Biochemist: An arginine stands beside a strip of isoleucines on this mostly helical site, in a HEAT repeat domain-containing protein from Providencia. The binder is a nanobody, and numbering runs sequentially along each chain.

Target: MENNIILTLIELTNRSNDDVKIAAITALGDYKATVEQQAAISRLLALCKDPNRDVAISAIRSLSKLSEFF

Starting nanobody: QVQLQESGGGLVQPGGSLRLSCAASGSISEIYLMGWYRQAPGKQREPVAISADDDILDYAEPVKGRFTISRDNAQNKVYLQMNSLKPEDTAVYYCWLLSSGPLSSSWGQGTQVTVSS

Predicted complex (target, then binder):
């Protein structure tokens, strides 16, 4: 059974461990398909305002990597 | 539909400064990100400075401490103050906007920045 890796990565961004969150955020920026998942884009936009600066910057960078695909 | 217009580029000596401006107009619902990319000859277009909010800013490593992004949300403008310019900063600089209604990237036509003696 095929899993939707984008949906799994979105769920991982909800974990309390900031290292796990950053890894999931970074991975979302590496998949072109992320721009087709409204939940992924909405989550990344919310994470741009995360209180942890490293999380917020990683979200900005992931959206920047996807800029050509919107 | 969103239109972006850059200004402020030009020729400057190493160590000099330039201020780029970008005005967004047209049908704009909500702006999520605003920023600047650049493309040097023979290279891919790369992010330079991106703003998610007045105090949520990301800079590419080569420009940290030298470039400052700022925005005027009331007028839908974004600026890039470029100090201590180096020949390596020579590129076409593009304004970029990520906005809603529908979700889309918008790009300006670009403004040339040339840093040379």
């Amino acid at each position: 059974m095929e899993n939707n890796i984008i949906l799994t990565l979105i769920e991982l961004t909800n974990r309390s461990n900031d290292d796990v969150k950053i890894a999931a955020i970074t991975a979302l920026g590496d998949y072109k398909a992320t721009v087709e998942q409204q939940a992924a884009i909405s989550r990344l936009l919310a994470l741009c305002k995360d209180p942890n600066r490293d999380v917020a910057i990683s979200a900005i960078r992931s959206l920047s990597k996807l800029s050509e695909f919107f | 539909q969103v239109q972006l217009q850059e200004s402020g580029g030009g020729l400057v000596q190493p160590g000099g400064s330039l201020r780029l401006s970008c005005a967004a107009s047209g049908s704009i619902s909500e702006i999520y990100l605003m920023g600047w990319y650049r493309q040097a000859p023979g290279k891919q277009r790369e992010p330079v400075a991106i703003s998610a909010d007045d105090d949520i800013l990301d800079y590419a490593e080569p420009v940290k401490g030298r470039f400052t992004i700022s925005r005027d949300n009331a007028q839908n403008k974004v600026y890039l103050q470029m100090n201590s310019l180096k020949p390596e900063d020579t590129a076409v600089y593009y304004c970029w906007l990520l906005s809603s209604g529908p979700l889309s990237s918008s790009w300006g036509q670009g403004t040339q920045v040339t840093v040379s003696s």

How do they meet?

Structural biologist: All structures and binding changes here are computed, with no measurement to confirm them. The nanobody's CDR2 lies against target I57, I60 and R61, CDR1 against L45 and L63, and CDR3 against I41 and F70. Its framework reaches target S64, S67 and E68. Each mutant is compared with the incumbent, the best design so far.

Biochemist: What does D58->W do in the nanobody's CDR2?

Structural biologist: It comes out behind in the prediction. The aspartate rests against target I57 and R61 and forms a salt bridge with that arginine. Tryptophan touches both but cannot pair charges, which probably costs it. The bridge from binder R45 to target E68 also disappears.

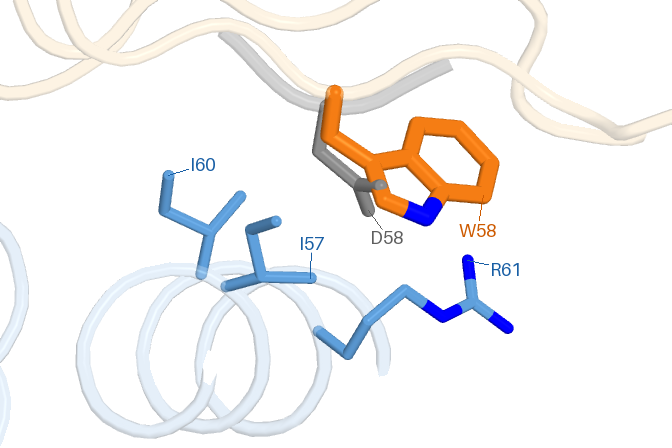
D58->W beside target I57, I60 and R61, with the old side chain gray, the new one orange and target residues blue. The close-ups each come from a single predicted structure, whose polar contacts are dashed; the discussion ignores those that don't recur across predictions.

Biochemist: And next door, L57->W?

Structural biologist: Predicted affinity is about the same. The leucine only grazes target I57, and tryptophan merely brushes I57 and I60, so its bulk adds little packing. Binder D55 gains a backbone hydrogen bond to target R53, without evident benefit. The starting design stays.

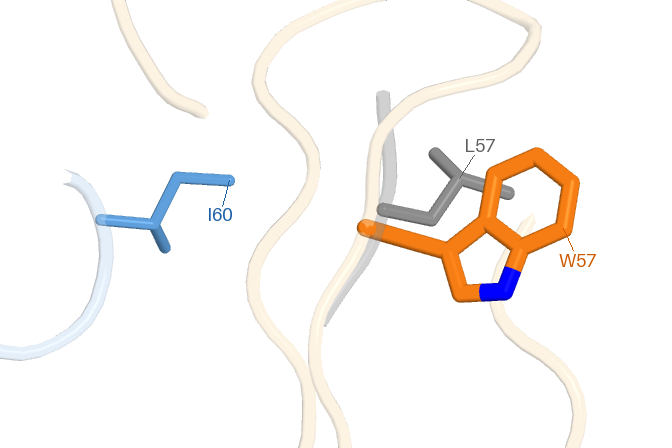
L57->W with target I60.

Biochemist: How does Y32->L fare in CDR1?

Structural biologist: It falls far behind in the prediction. Tyrosine lies against target L45, and leucine might seem a natural partner there, but the mutant has no reliably modelled pose. That leaves no contacts to explain the drop.

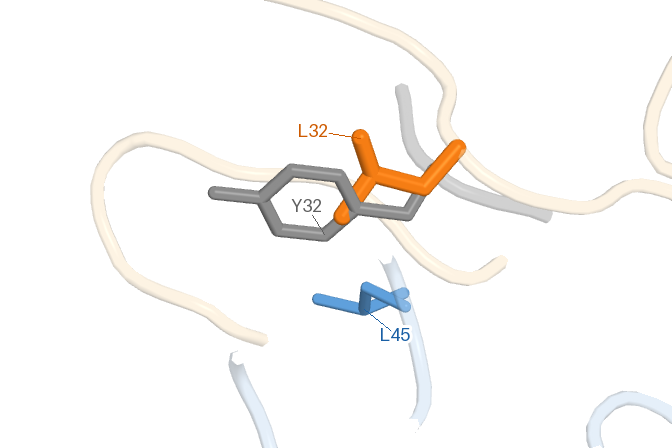
Y32->L with target L45.

Biochemist: What about D58->Y?

Structural biologist: Predicted affinity is much lower. Tyrosine removes the charge that pairs with target R61 and puts a large ring in its place. Either might matter, but the complex is too uncertain to tell.

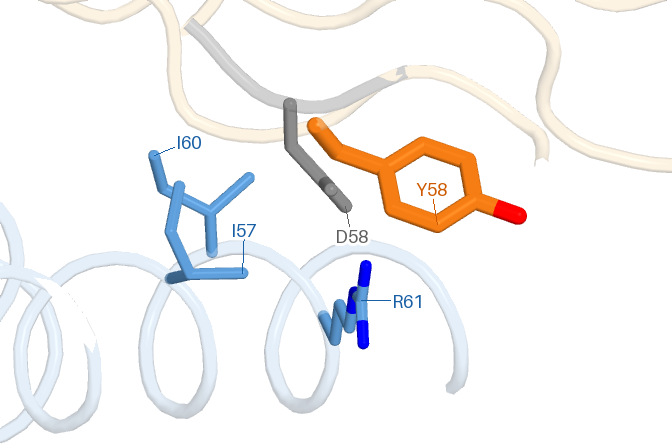
D58->Y laid onto the earlier design's pose, with target I57, I60 and R61.

Biochemist: And Y32->E?

Structural biologist: This mutant comes out ahead in the prediction and becomes the incumbent. Glutamate lies against target L45 as tyrosine did, so the contacts don't explain the gain. An acid might suit the positive charge of target K49, one helical turn along, though no salt bridge between them appears.

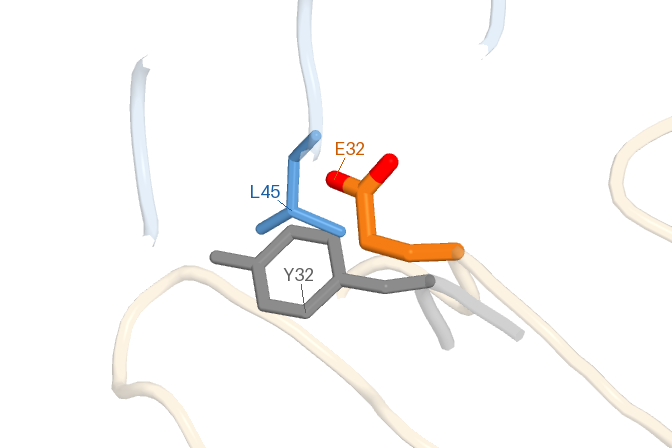
Y32->E with target L45.

Biochemist: With E32 in place, what does D58->E give?

Structural biologist: A much lower predicted affinity, and no trustworthy pose. Glutamate keeps the negative charge but carries it one methylene farther out. I infer that pairing with target R61 depends on reach and geometry as well as charge.

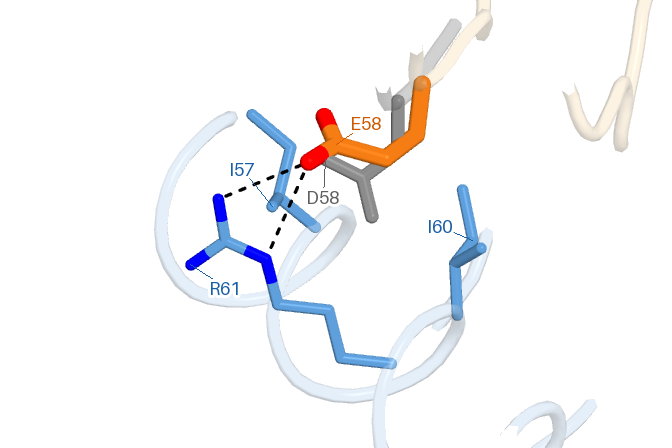
D58->E with target I57, I60 and R61.

Biochemist: Then D58->T?

Structural biologist: The prediction puts it behind the incumbent. Threonine sits against target I57 and I60, but both the packing and the salt bridge with R61 are gone. A little more hydrophobic contact apparently doesn't repay that loss.

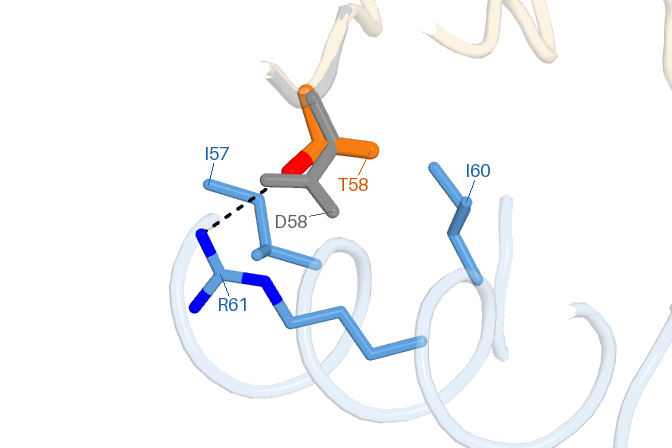
D58->T with target I57, I60 and R61.

Biochemist: Back in CDR1, how about E32->V?

Structural biologist: It comes out far behind in the prediction. Valine still meets target L45. Elsewhere, binder L33 and L98 gain hydrophobic contacts, while the bridge from binder R45 to target E68 and the packing of binder I56 and W107 are lost. Taken with the leucine result, this suggests that a purely aliphatic side chain suits position 32 poorly.

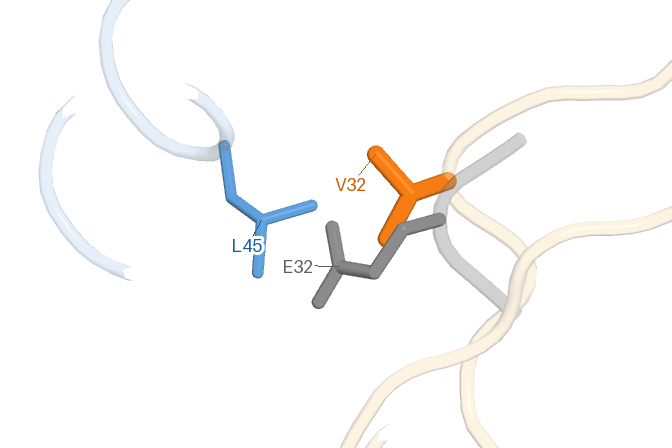
E32->V with target L45.

Biochemist: What happens with L98->Y in CDR3?

Structural biologist: Predicted affinity is far lower. Leucine contacts target F70, and tyrosine extends that to I41 and L45. However, binder L103 leaves F70, binder W107 leaves target S67, and the bridge to target E68 breaks. The larger ring seems to gain its own contacts at its neighbours' expense.

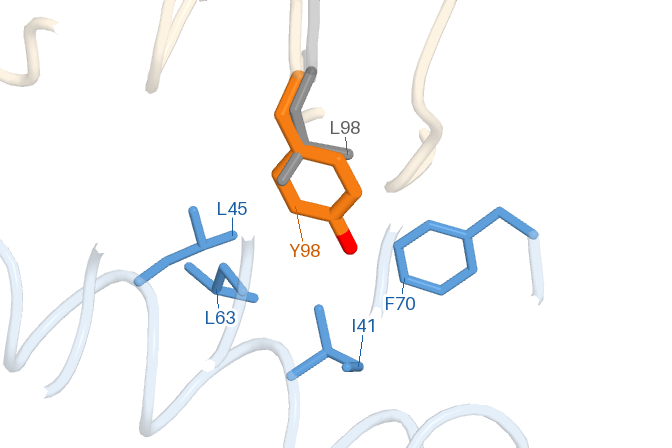
L98->Y with target I41, L45, L63 and F70.

Biochemist: And D55->G, in CDR2?

Structural biologist: That one comes out behind in the prediction. In the incumbent, D55 makes a backbone hydrogen bond to target R53, whereas glycine holds no lasting contact. Binder I56 also trades target K49 for I60. Glycine's flexibility may loosen the loop, and it removes an acid from a basic neighbourhood.

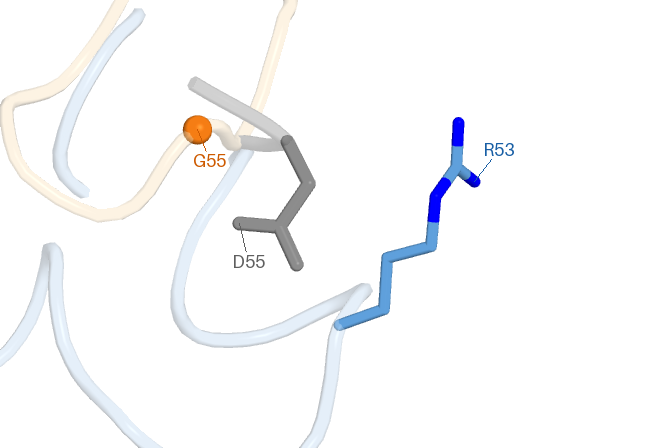
D55->G with target R53.

Biochemist: What of the nanobody's D53->W?

Structural biologist: Its predicted affinity is lower. This aspartate bridges to target K49 in the starting design, but has no persistent partner in the incumbent, and tryptophan finds none either. Binder I56 moves from target K49 to A56 and I60. The cost may come from loop shape or lost charge; direct contacts don't account for it.

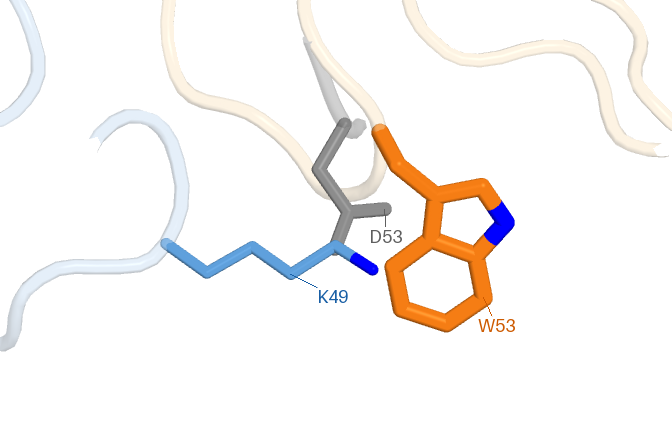
D53->W with target K49.

Biochemist: How does D58->Y do now that E32 is present?

Structural biologist: It finishes behind in the prediction. Tyrosine lies against target R53, I57 and I60, abandoning R61, and the nanobody shifts. Some new contacts form, but binder L33 loses target L63, and binder Y37 loses its hydrogen bonds to target S67 and the S64 backbone, though it gains another to S64. Accommodating the ring seems to disturb distant parts of the interface.

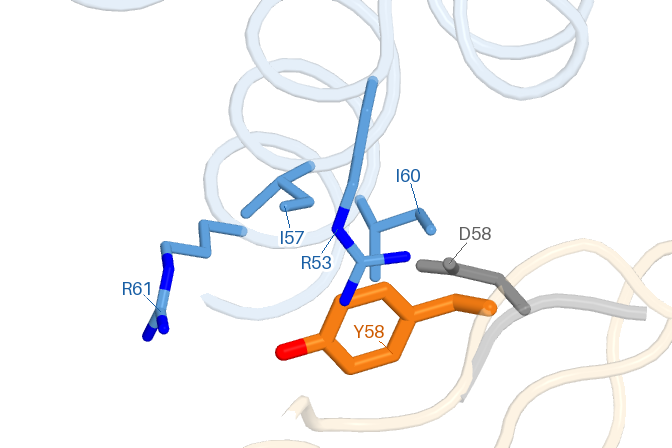
D58->Y with target R53, I57, I60 and R61, the old binder laid onto the new pose.

Biochemist: And D58->W on that same background?

Structural biologist: The prediction leaves it far behind. Tryptophan settles against target R53 and I57, with no bridge to R61. Again the pose moves, and the original contacts of binder L33 and Y37 go. Both aromatics apparently fit poorly where the short acid sits.

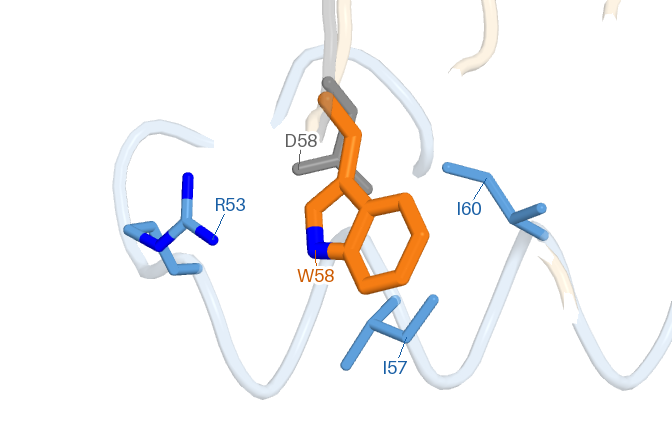
D58->W with target R53, I57 and I60, the old binder laid onto the new pose.

Biochemist: What does L57->A do?

Structural biologist: Predicted affinity is much higher, making this the new incumbent, with E32 retained. Alanine only skims target I57 and I60, and the notable changes are next door. Binder I56 leaves target K49 for R53 and I57, while binder D58 adds contact with I60. A small side chain may let CDR2 settle better against the helix.

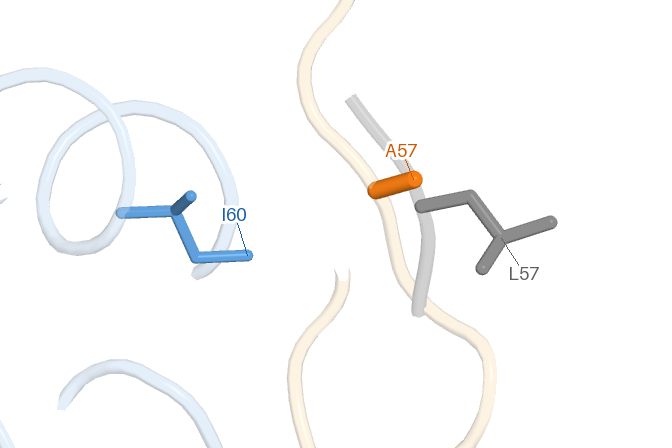
L57->A with target I60.

Biochemist: From there, A57->P?

Structural biologist: It drops far behind in the prediction, and no dependable pose emerges. Alanine's contact is light, so losing it seems an unlikely cause. Proline restricts the backbone and lacks an amide hydrogen, which could distort the segment carrying binder I56 and D58.

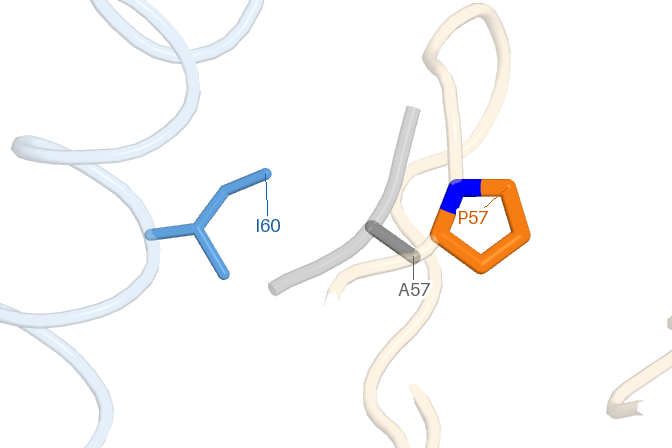
A57->P with target I60.

Biochemist: How about S105->A in CDR3?

Structural biologist: The two come out about level in the prediction, so serine stays. In the incumbent it rests against target F70, and alanine does likewise, suggesting that the hydroxyl is dispensable. Binder I56 swaps target I57 for I60 with little apparent consequence.

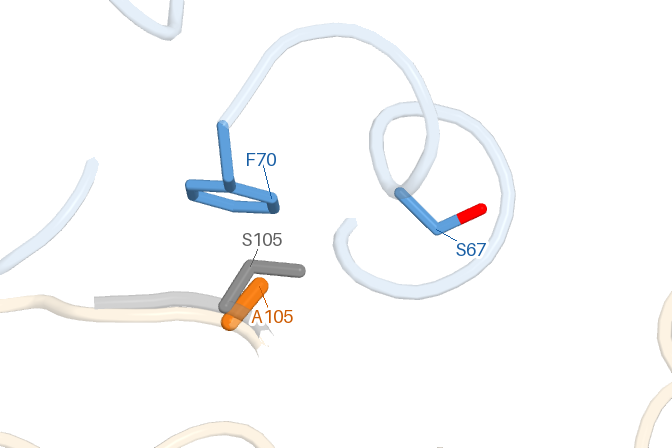
S105->A with target S67 and F70.

Biochemist: And D58->T alongside A57?

Structural biologist: Predicted affinity is lower. Threonine touches target I60 and R61 and even hydrogen bonds to the arginine, but gives up I57 and the salt bridge. Binder I56 also trades target R53 and I57 for I60. A neutral hydrogen bond seems an incomplete substitute for the charged pair.

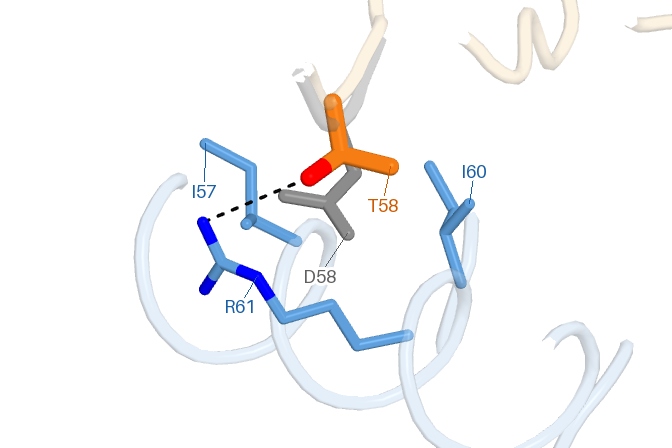
D58->T with target I57, I60 and R61.

Biochemist: What about the nanobody's I56->R?

Structural biologist: Predicted affinity is essentially unchanged. Isoleucine lies against target R53 and I57. Arginine instead reaches target K49 and A56 and hydrogen bonds to the backbone of target D50. One set of contacts seems to offset the other, and the incumbent keeps I56.

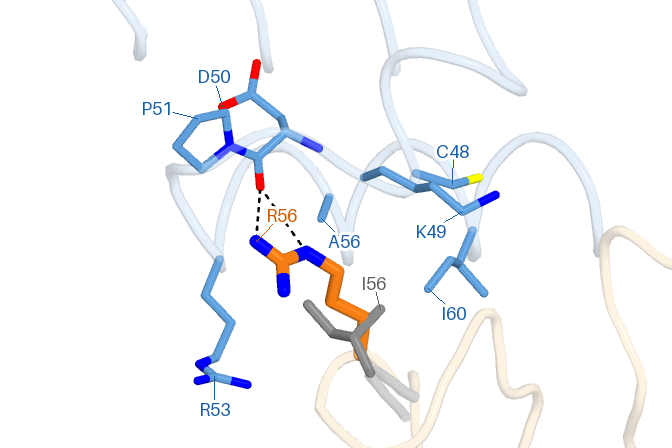
I56->R with target C48, K49, D50, P51, R53, A56 and I60.

Biochemist: Which design is best overall?

Structural biologist: The one carrying Y32->E + L57->A. It comes out far ahead of the start in the prediction, and its interface is modelled with confidence.

Its sequence: QVQLQESGGGLVQPGGSLRLSCAASGSISEIELMGWYRQAPGKQREPVAISADDDIADYAEPVKGRFTISRDNAQNKVYLQMNSLKPEDTAVYYCWLLSSGPLSSSWGQGTQVTVSS

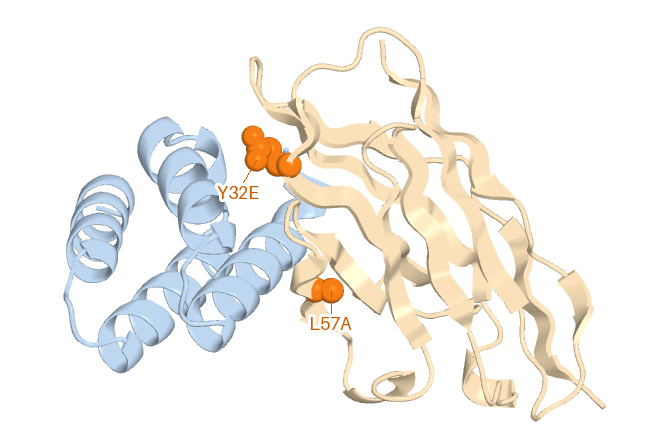
The whole final complex, with the target pale blue, the binder pale orange and the side chains that differ from the start as orange spheres.

Biochemist: So what does this target want from a binder?

Structural biologist: The predictions favor aspartate at binder 58, paired with target R61 and nestled against I57 and I60. Longer, neutral and aromatic replacements all fall behind. They also favor alanine at binder 57, glutamate at 32 beside target L45, and keeping the aspartates at binder 53 and 55.

Hydrophobic side chains supply much of the remaining modelled interface. Binder I50 and A52 cover target I60, binder L33 meets L63, and binder W96, L98 and L103 gather around F70. From the framework, Y37 hydrogen bonds to target S64 and S67, W107 rests on S67, and R45 pairs with E68. Of these, only L98 is varied, so the others' importance is inferred from structure. Binder 56 tolerates arginine and 105 tolerates alanine.

The predictions argue against leucine or valine at binder 32, proline at 57, glycine at 55, tryptophan at 53 and tyrosine at 98. Here, they favor a precisely placed charge and undisturbed neighbouring contacts over added bulk.